Mutational analysis of an antibody Fv against a bacterial ester cyclase

Target, a bacterial ester cyclase (possibly a single domain of it): MATIQTSALTVAQKQSLETFYRAFSDKNPNLLDEAVTSDWQDIPLAPGQAPGPEGMKPLMPMFFTAFPDLQIIIDEVIAQPNRAGVRARIVATHQGEIFGLQPTGKPVSIALHEFHHFDRDRISHTWHLEDWFGMLHQIGAWSPAALPS

Starting Fv: VH: EVQLVESGGGLVQPGGSLRLSCAASGFTMYNITMNWVRQAPGKGLEWVGEIKSPGDGGTTHYAESVKGRFTISRDDSKNSLYLQMNSLKTEDTAVYYCARANNFYYYGVRFPFQNNPWGQGTTVTVSS VL: DIVMTQTPLSLSVTPGQPASISCKSSQSLVDDEGYTLLNWVLQKPGQSPQRLIYEVSNRDSGVPDRFSGSGSGTDFTLKISRVEAEDVGVYYCMQSLTYLTFGQGTKLEIK

Co-folded model of the target and the binder:
């Protein structure tokens, strides 16, 4: 599946979008400072997450501990001026504790759907959805239609 | 591997002060309620206090026996928990353990820890 | 304050025989989501405490299946189907509904 070209975004906006996902793939939270505005809104916020890149940076090690080989694979981008929709996947191996679960060693592919707004060159808003339910199923921590006992 | 390592214990006179540290590894302490628990020589386990996650307001709560004398703090950027003990008494003599809560919440969903290890403890002796 | 009461406080068991420890709480340990927040902790001689069981009956990873927990509301039981020499130590029930409160402990010895 090919990544759709985003001629509606500026070169700087495309660079910010790529840098945003590299912060996760490269395990380098400080790249967020280059990709998002200082008042960036990550929507929804996790409990206790402050706004801006300073709010996200403390959370990222949780994912890096659990998924030290994680990569964000962008499958599709659809854009309008100052706006982008991204269809991606978090691809990793479950090698550390996450959500209270001991590492299983199993591969995961977690759907990641995001919408971004830009303020000038940088991302100002991100609406995000991760398929954690699918991840739980993939590692064997959940199964559908459990019979009543 | 999830680990908790306590340090900073020692011998101190009554009325003295001591600061204990707990270094967490193998998990991110952010957004998890943390506890101090102690055990006097030959005695059972006694809860000392808690500090809630930032998402729950970061508030602290203490056992009556230590209230006003002990202060719990956290530095999530260093993955560390602290216990400041002031006005120490001989009855504060114990091994001190840090422990994380049994669950954490992520976007309103509850996740119990399948394994929740304790640290090795650090010994505080208060004697004249 | 929730008071946790264990019986017996001491238990001497022949290897291979079962053991049973009772724990009672002064009030219900059921939270507003319906989970019962009763835990069992073992402290082996010279070691730190280790959690064996959480939410009444769930074994921690690596805990042998000869350990089982049961109960509801305010009455709980830990059973060891066949006691082994490595099982010696002090067993505590612990509530985690409102802060943490421990029972007095049950010392398990081998006859």
């Amino acid at each position: 599946m090919a990544t759709i070209q985003t001629s509606a975004l500026t070169v700087a906006q495309k660079q910010s979008l790529e840098t945003f996902y590299r912060a996760f793939s490269d395990k380098n939270p400080n790249l967020l400072d280059e990709a998002v505005t200082s008042d960036w809104q990550d929507i929804p916020l996790a409990p206790g997450q402050a706004p801006g890149p300073e709010g996200m940076k403390p959370l990222m090690p949780m994912f890096f501990t659990a998924f030290p080989d994680l990569q964000i694979i962008i499958d599709e981008v659809i854009a309008q001026p100052n706006r982008a929709g991204v269809r991606a996947r978090i691809v990793a191996t479950h090698q550390g504790e996450i959500f209270g679960l001991q590492p299983t060693g199993k591969p995961v592919s977690i759907a990641l759907h995001e919408f971004h707004h830009f303020d000038r060159d940088r991302i100002s808003h991100t609406w995000h959805l991760e398929d954690w339910f699918g991840m739980l199923h993939q590692i064997g921590a959940w199964s559908p239609a459990a019979l009543p006992s | 591997e999830v680990q908790l390592v306590e340090s900073g214990g020692g011998l101190v006179q009554p009325g003295g002060s001591l600061r204990l540290s707990c270094a967490a590894s193998g998990f991110t302490m952010y957004n998890i309620t943390m506890n101090w628990v102690r055990q006097a020589p030959g005695k059972g386990l006694e809860w000392v206090g808690e500090i809630k996650s930032p998402g729950d307001g970061g508030t602290t709560h203490y056992a009556e026996s230590v209230k006003g004398r002990f202060t719990i703090s956290r530095d999530d950027s260093k993955n560390s928990l602290y216990l400041q003990m002031n006005s120490l008494k001989t009855e504060d003599t114990a091994v001190y353990y840090c422990a994380r809560a049994n669950n954490f919440y992520y976007y309103g969903v509850r996740f119990p820890f399948q394994n929740n290890p304790w640290g090795q403890g650090t010994t505080v002796t208060v004697s004249s | 304050d929730i008071v946790m009461t264990q019986t017996p406080l001491s238990l001497s068991v022949t290897p291979g025989q079962p053991a049973s420890i009772s724990c009672k709480s002064s009030q219900s340990l059921v939270d507003d989501e319906g989970y019962t927040l009763l835990n069992w902790v073992l402290q082996k001689p010279g070691q730190s405490p280790q959690r064996l069981i959480y939410e009444v009956s769930n074994r921690d990873s690596g805990v042998p299946d000869r350990f089982s927990g049961s109960g509801s509301g305010t009455d709980f039981t830990l059973k060891i189907s066949r006691v082994e020499a490595e099982d010696v130590g002090v067993y505590y029930c612990m509530q985690s509904l409102t802060y943490l409160t421990f029972g007095q402990g049950t010392k398990l010895e081998i006859k």

All structures and binding outcomes below were predictions, with no affinity measurements behind them. Binder residues carry the prefix H: (heavy chain) or L: (light chain), target residues carry none, and numbering is sequential along each chain. Each mutant was compared with its parent, the best design at that point.

The site comprised a loop from Pro44 to Gln49, a helical stretch from Pro58 to Thr65, a loop from Glu97 to Gln102, and nearby His128 and Trp132. In the starting model, CDR-H1 lay against the helical stretch and Gly48. CDR-H3 reached both loops and the helix, while framework residue H:Val2 rested against Glu97.

(1) With H:F104M adopted, the target was predicted to be held far more tightly. In CDR-H3, H:Phe104 had packed against Phe99, whereas the methionine only grazed Phe99 and Met62. These lighter contacts did not explain the gain, although a flexible hydrophobic chain may have been easier to accommodate than a rigid ring. The mutant became the parent.

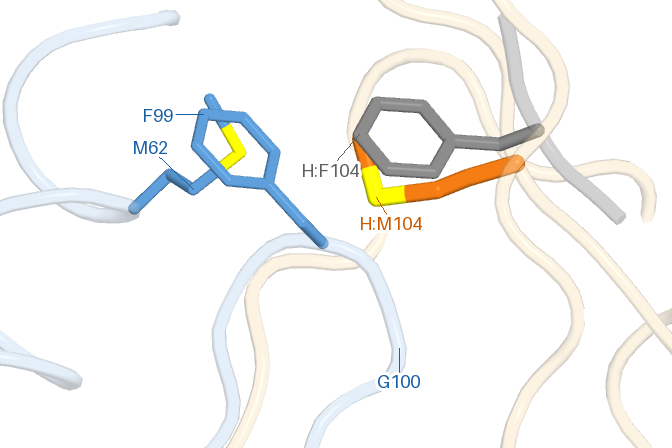
H:F104M beside Met62, Phe99 and Gly100, with the old side chain in gray, the new one in orange and target residues in blue. Only one of the repeated predictions is pictured each time, with dashes for its possible hydrogen bonds; some don't hold up in repeat predictions, and the text doesn't count them.

(2) When H:Y107T was introduced, predicted binding weakened sharply. H:Tyr107 in CDR-H3 had lain against Pro44, Leu45, Ala46 and His128, hydrogen bonding to His128 and the Pro44 backbone. Threonine merely brushed Ala46 and Pro47, and new contacts between H:Thr28 and Pro61 did not compensate. Although threonine also has a hydroxyl, it was probably too short to replace the ring or its hydrogen bonds. Tyrosine was retained.

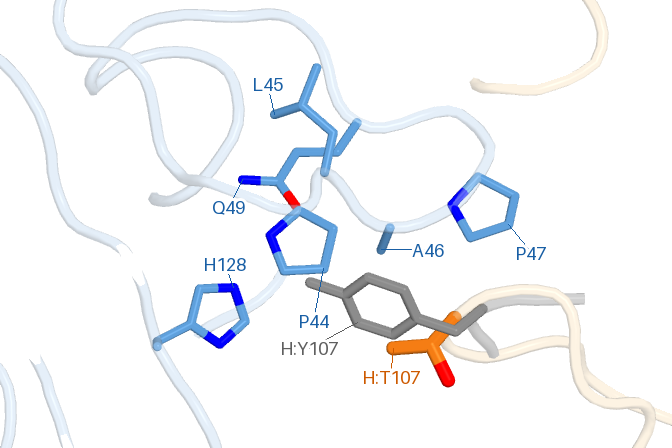
H:Y107T with the Pro44 to Pro47 segment and His128.

(3) The H:R100N mutant fell far below the parent in computed binding. H:Arg100, at the base of CDR-H3, had formed a salt bridge with Glu97. The mutant could not be placed reliably on the target, so its contacts were unknown, but a short, neutral asparagine presumably could not replace the charge pairing. The parent was kept.

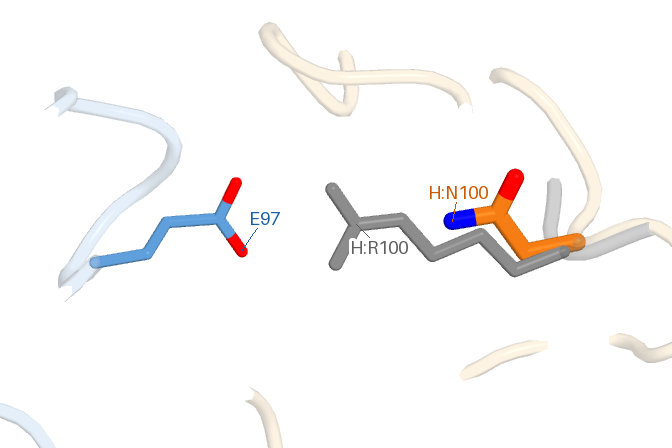
H:R100N near Glu97, overlaid on the parent's pose.

(4) With H:F27R in place, the Fv was expected to hold the target far more weakly. H:Phe27 in CDR-H1 had made only glancing contact with Thr65 and Glu97, too little to explain the loss, and the mutant gave no dependable binding geometry. Phenylalanine at this position often supports the fold of CDR-H1, which a charged residue may have disturbed. The mutation was discarded.

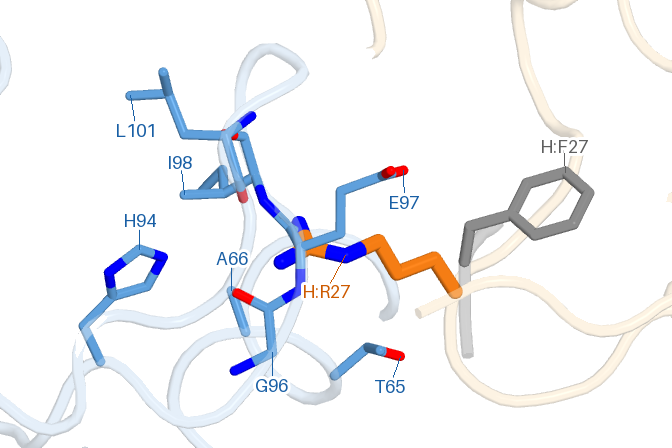
H:F27R overlaid on the parent's pose, near Thr65, Ala66 and Glu97.

(5) Introducing H:Y30F+H:N31Y+H:R100N greatly weakened modelled binding. In the parent's CDR-H1, H:Tyr30 had rested on Pro58 and Leu59, and H:Asn31 had just reached Leu59. The mutant's position on the target was uncertain. Removing the arginine that paired with Glu97 had been enough for a similar result in mutant 3, so the CDR-H1 mutations could not be judged. None was carried forward.

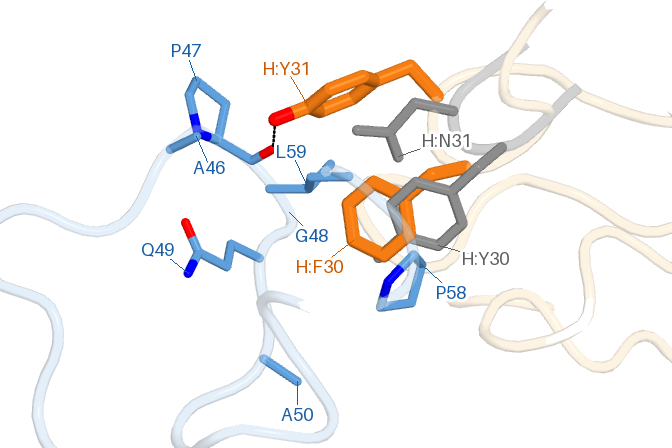
H:Y30F+H:N31Y with the Ala46 to Ala50 segment, Pro58 and Leu59.

(6) The H:Y30F mutant roughly matched the parent in predicted binding. Phenylalanine lay against Pro58 and Leu59 as tyrosine had, suggesting that the ring supplied the useful contact with these nonpolar side chains and that the hydroxyl added little. The parent remained unchanged.

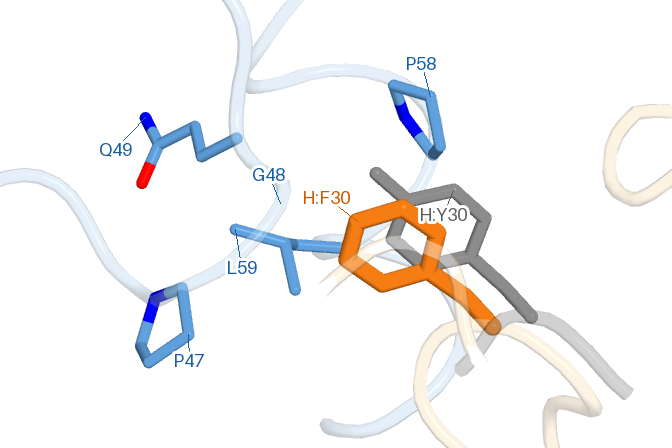
H:Y30F beside Gly48, Gln49, Pro58 and Leu59.

(7) With H:Y30N+H:Y106E+H:F113Y, the computed hold on the target was far weaker. In the parent, H:Tyr30 had contacted Pro58 and Leu59, while in CDR-H3, H:Tyr106 had sat among Met62, Phe63, Phe99 and Trp132, and H:Phe113 against Glu97 and Gly100. No trustworthy arrangement of the mutant complex emerged. Placing a carboxylate in the hydrophobic surroundings of H:Tyr106 was a plausible cause, but the mutations were not separated. All were dropped.

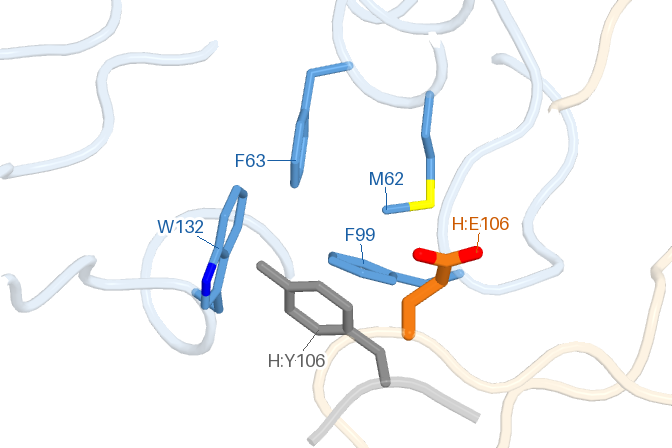
H:Y106E overlaid on the parent's pose, among Met62, Phe63, Phe99 and Trp132.

(8) When H:N31F was introduced, predicted binding improved greatly. Where asparagine had scarcely reached Leu59, phenylalanine packed against Leu59 and Met62. Elsewhere, H:Met104 settled onto Phe99, while H:Tyr106 lost its packing with Phe63 and H:Tyr107 its hydrogen bond to His128. Covering the helix's nonpolar face with a hydrophobic ring apparently outweighed those losses. This mutant, which retained H:F104M, became the parent.

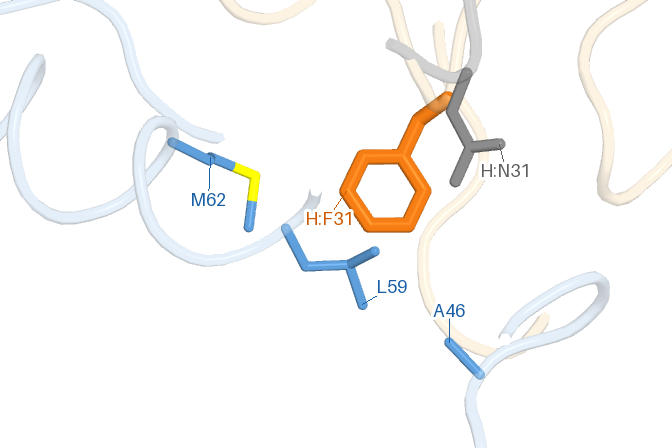
H:N31F with Ala46, Leu59 and Met62.

(9) The H:Y30F+H:N102S+H:N103F mutant paralleled the parent in modelled binding. H:Tyr30 had hydrogen bonded to the backbone of Gly48 and Gln49 in this parent. Phenylalanine packed against those residues instead, keeping Leu59 but leaving Pro58. CDR-H3 positions H:102 and H:103 made no consistent target contact before or after mutation. H:Phe31 gained contact with Ala46 and H:Tyr106 with Trp132, without evident net benefit, and the parent was kept.

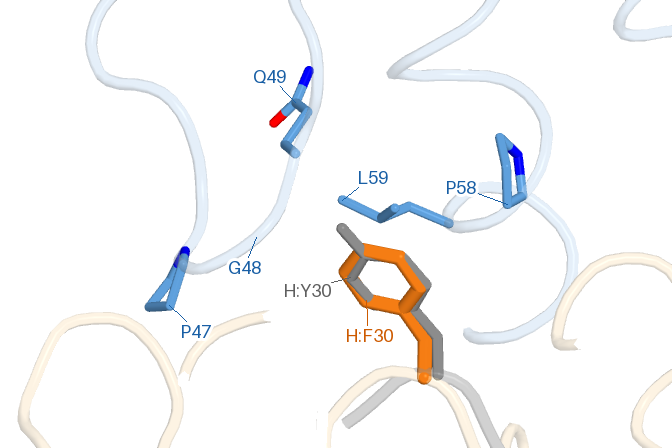
H:Y30F with Pro47, Gly48, Gln49, Pro58 and Leu59.

(10) With H:F27L+H:Y30N+H:F31L in place, the target was predicted to be held much more weakly. H:Leu27 still grazed Glu97 but no longer Thr65, and H:Leu31 preserved the packing against Leu59 and Met62. H:Asn30 had no stable contact, giving up the tyrosine's backbone hydrogen bonds and its packing on the helix. Loss of that ring was the most visible change, although either leucine could also have contributed. The set was rejected.

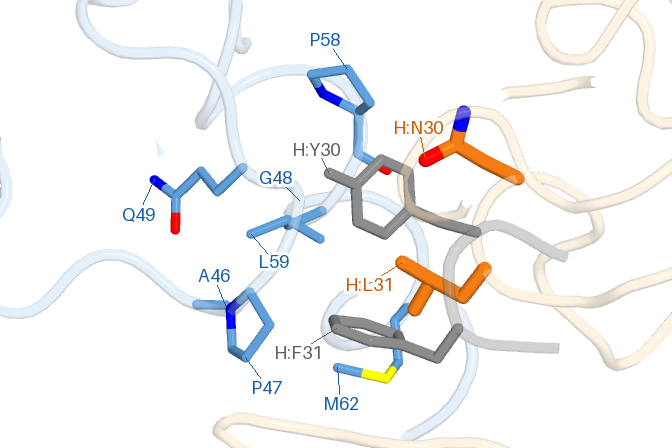
H:Y30N+H:F31L beside Gly48, Gln49, Pro58, Leu59 and Met62.

(11) Introducing H:T28V+H:Y30F+L:Y35N improved computed binding. H:Thr28 in CDR-H1 had touched Met62 and hydrogen bonded to its backbone, whereas the similarly sized but nonpolar valine packed against Pro61 and Met62. H:Phe30 again exchanged hydrogen bonds for packing at Gly48 and Gln49, and position L:35 in CDR-L1 had no persistent target contact in either form. Since H:Y30F had been neutral in an earlier parent, valine's fit to the helix was a reasonable explanation, but an indirect or combined effect could not be excluded. All three mutations passed into the new parent.

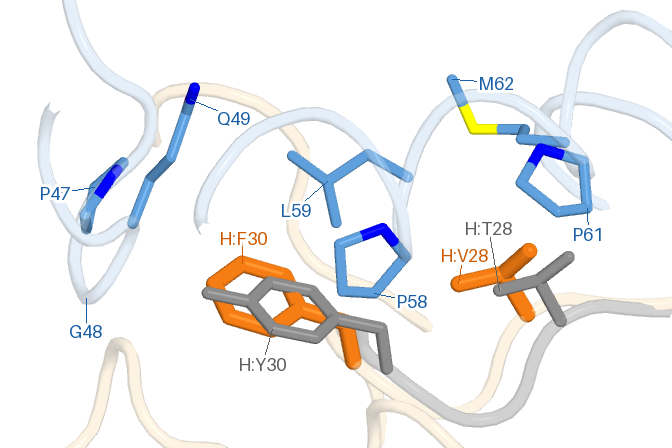
H:T28V+H:Y30F with Gly48, Gln49, Leu59, Pro61 and Met62.

(12) The H:V28F mutant underperformed the parent by a wide margin in predicted binding. The ring kept valine's contacts with Pro61 and Met62 and extended to Pro58 and Leu59. However, H:Phe30 lost Gln49, H:Tyr106 lost Met62, and H:Tyr107 traded its backbone hydrogen bond at Pro44 for one at Leu45. New packing of H:Phe31 on Ala46 and H:Tyr107 on Pro47 did not offset this. The bulkier residue seemed to have shifted its neighbors out of better positions, and valine was retained.

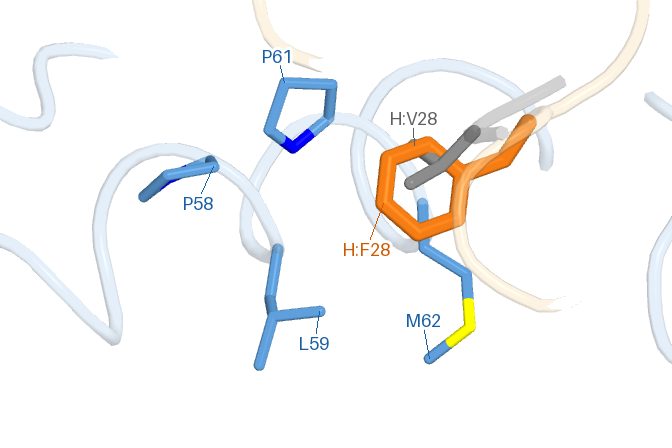
H:V28F against Pro58, Leu59, Pro61 and Met62.

(13) With H:Q114L, the Fv was expected to hold the target far less tightly. Like the glutamine it replaced in CDR-H3, leucine made a main-chain hydrogen bond with Gly100 and lay against Leu101, but the hydrogen bond to the Gln102 backbone disappeared. H:Phe31 gained contact with Ala46 and H:Tyr107 with Pro47. The result pointed to the glutamine amide, whose polar interaction a hydrocarbon side chain could not supply. The parent was kept.

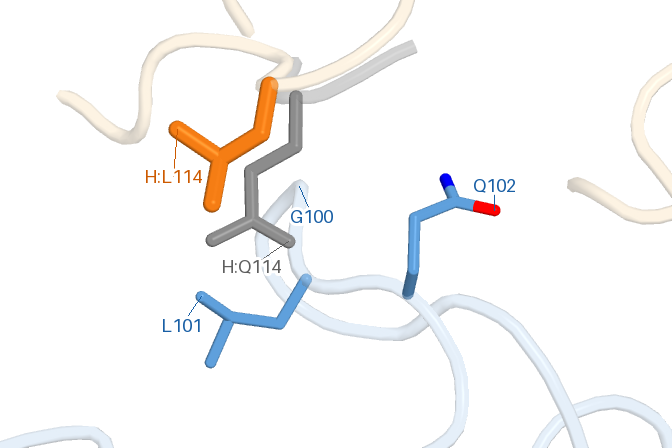
H:Q114L alongside Gly100, Leu101 and Gln102.

(14) When H:G55H was introduced, modelled binding stayed about the same. H:Gly55 in CDR-H2 had only skimmed Pro47 and Gly48. Histidine packed against Pro47, and neighboring H:Pro54 came to rest on Gly48. This added contact at the edge of the site may have been too exposed to contribute much. The mutation was not carried forward.

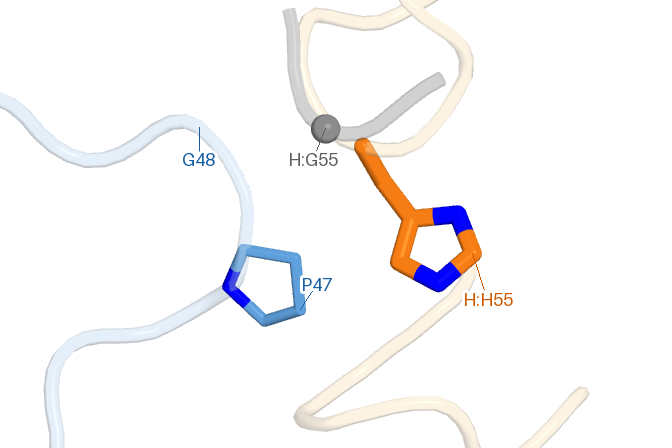
H:G55H next to Pro47 and Gly48.

(15) The H:Y106W mutant underperformed the parent in computed binding. Tryptophan contacted Met62 and Phe99 just as tyrosine had, and H:Phe31 additionally reached Ala46. The contacts therefore did not account for the decline, though the larger indole may have fitted this space less well. Tyrosine was retained.

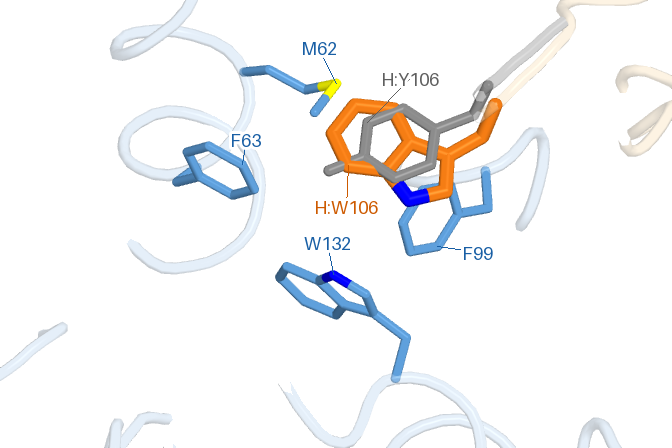
H:Y106W among Met62, Phe63, Phe99 and Trp132.

(16) With H:F111M in place, the target was predicted to be held about equally tightly. Both side chains packed against Phe99, suggesting that hydrophobic contact at this CDR-H3 position did not require an aromatic ring. The parent remained unchanged.

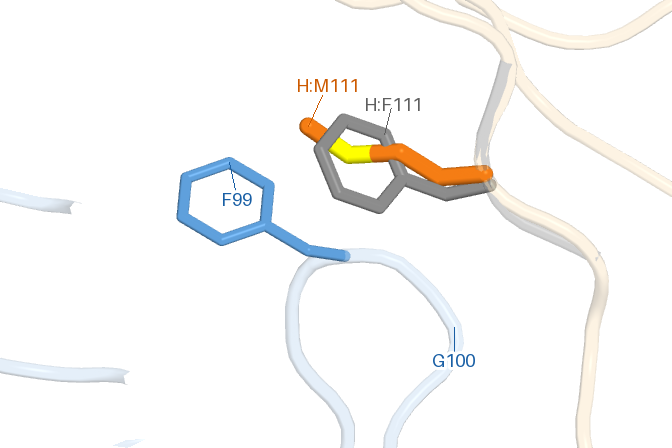
H:F111M beside Phe99 and Gly100.

The best design overall was mutant 11, which carried H:T28V+H:Y30F+H:N31F+H:F104M+L:Y35N. Its predicted binding was far better than that of the starting Fv, and its interface was modelled with confidence.

Final Fv: VH: EVQLVESGGGLVQPGGSLRLSCAASGFVMFFITMNWVRQAPGKGLEWVGEIKSPGDGGTTHYAESVKGRFTISRDDSKNSLYLQMNSLKTEDTAVYYCARANNMYYYGVRFPFQNNPWGQGTTVTVSS VL: DIVMTQTPLSLSVTPGQPASISCKSSQSLVDDEGNTLLNWVLQKPGQSPQRLIYEVSNRDSGVPDRFSGSGSGTDFTLKISRVEAEDVGVYYCMQSLTYLTFGQGTKLEIK

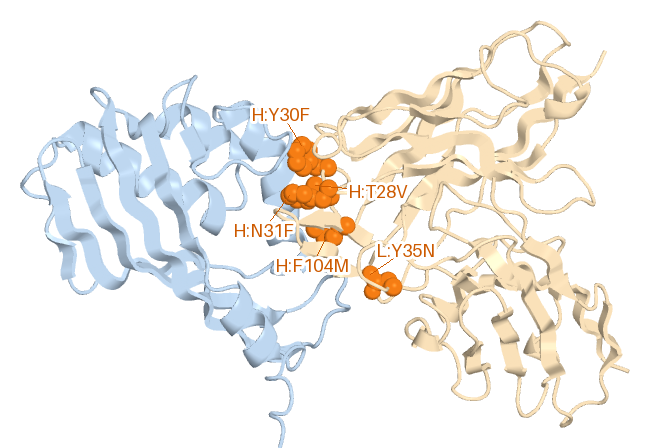
The whole final complex, with the target in pale blue, the binder in pale orange and side chains that differ from the start as orange spheres.

Taken together, the predictions favored a heavy-chain interface that combined hydrophobic packing with specific polar anchors. Against the helix bearing Leu59, Pro61 and Met62, they favored a nonpolar CDR-H1, most clearly phenylalanine over asparagine at H:31. Either tyrosine or phenylalanine served at H:30, and a compact residue such as valine suited H:28. Around Phe99, methionine was preferred to phenylalanine at H:104 and tyrosine to tryptophan at H:106, while H:111 accepted phenylalanine or methionine. The polar anchors to preserve were H:Arg100 for its salt bridge with Glu97, H:Tyr107 for its packing and hydrogen bonding along Pro44 to Ala46, and H:Gln114 for its bond to the Gln102 backbone.

The predictions disfavored shortening those anchors or removing their polar groups, placing arginine at H:27, and adding bulk at H:28 or H:106. Asparagine at H:30 and glutamate at H:106 were also suspect, although they were tested only in combinations. Extra contact alone did not ensure better predicted binding: it made little difference at H:55 and accompanied a large loss with phenylalanine at H:28.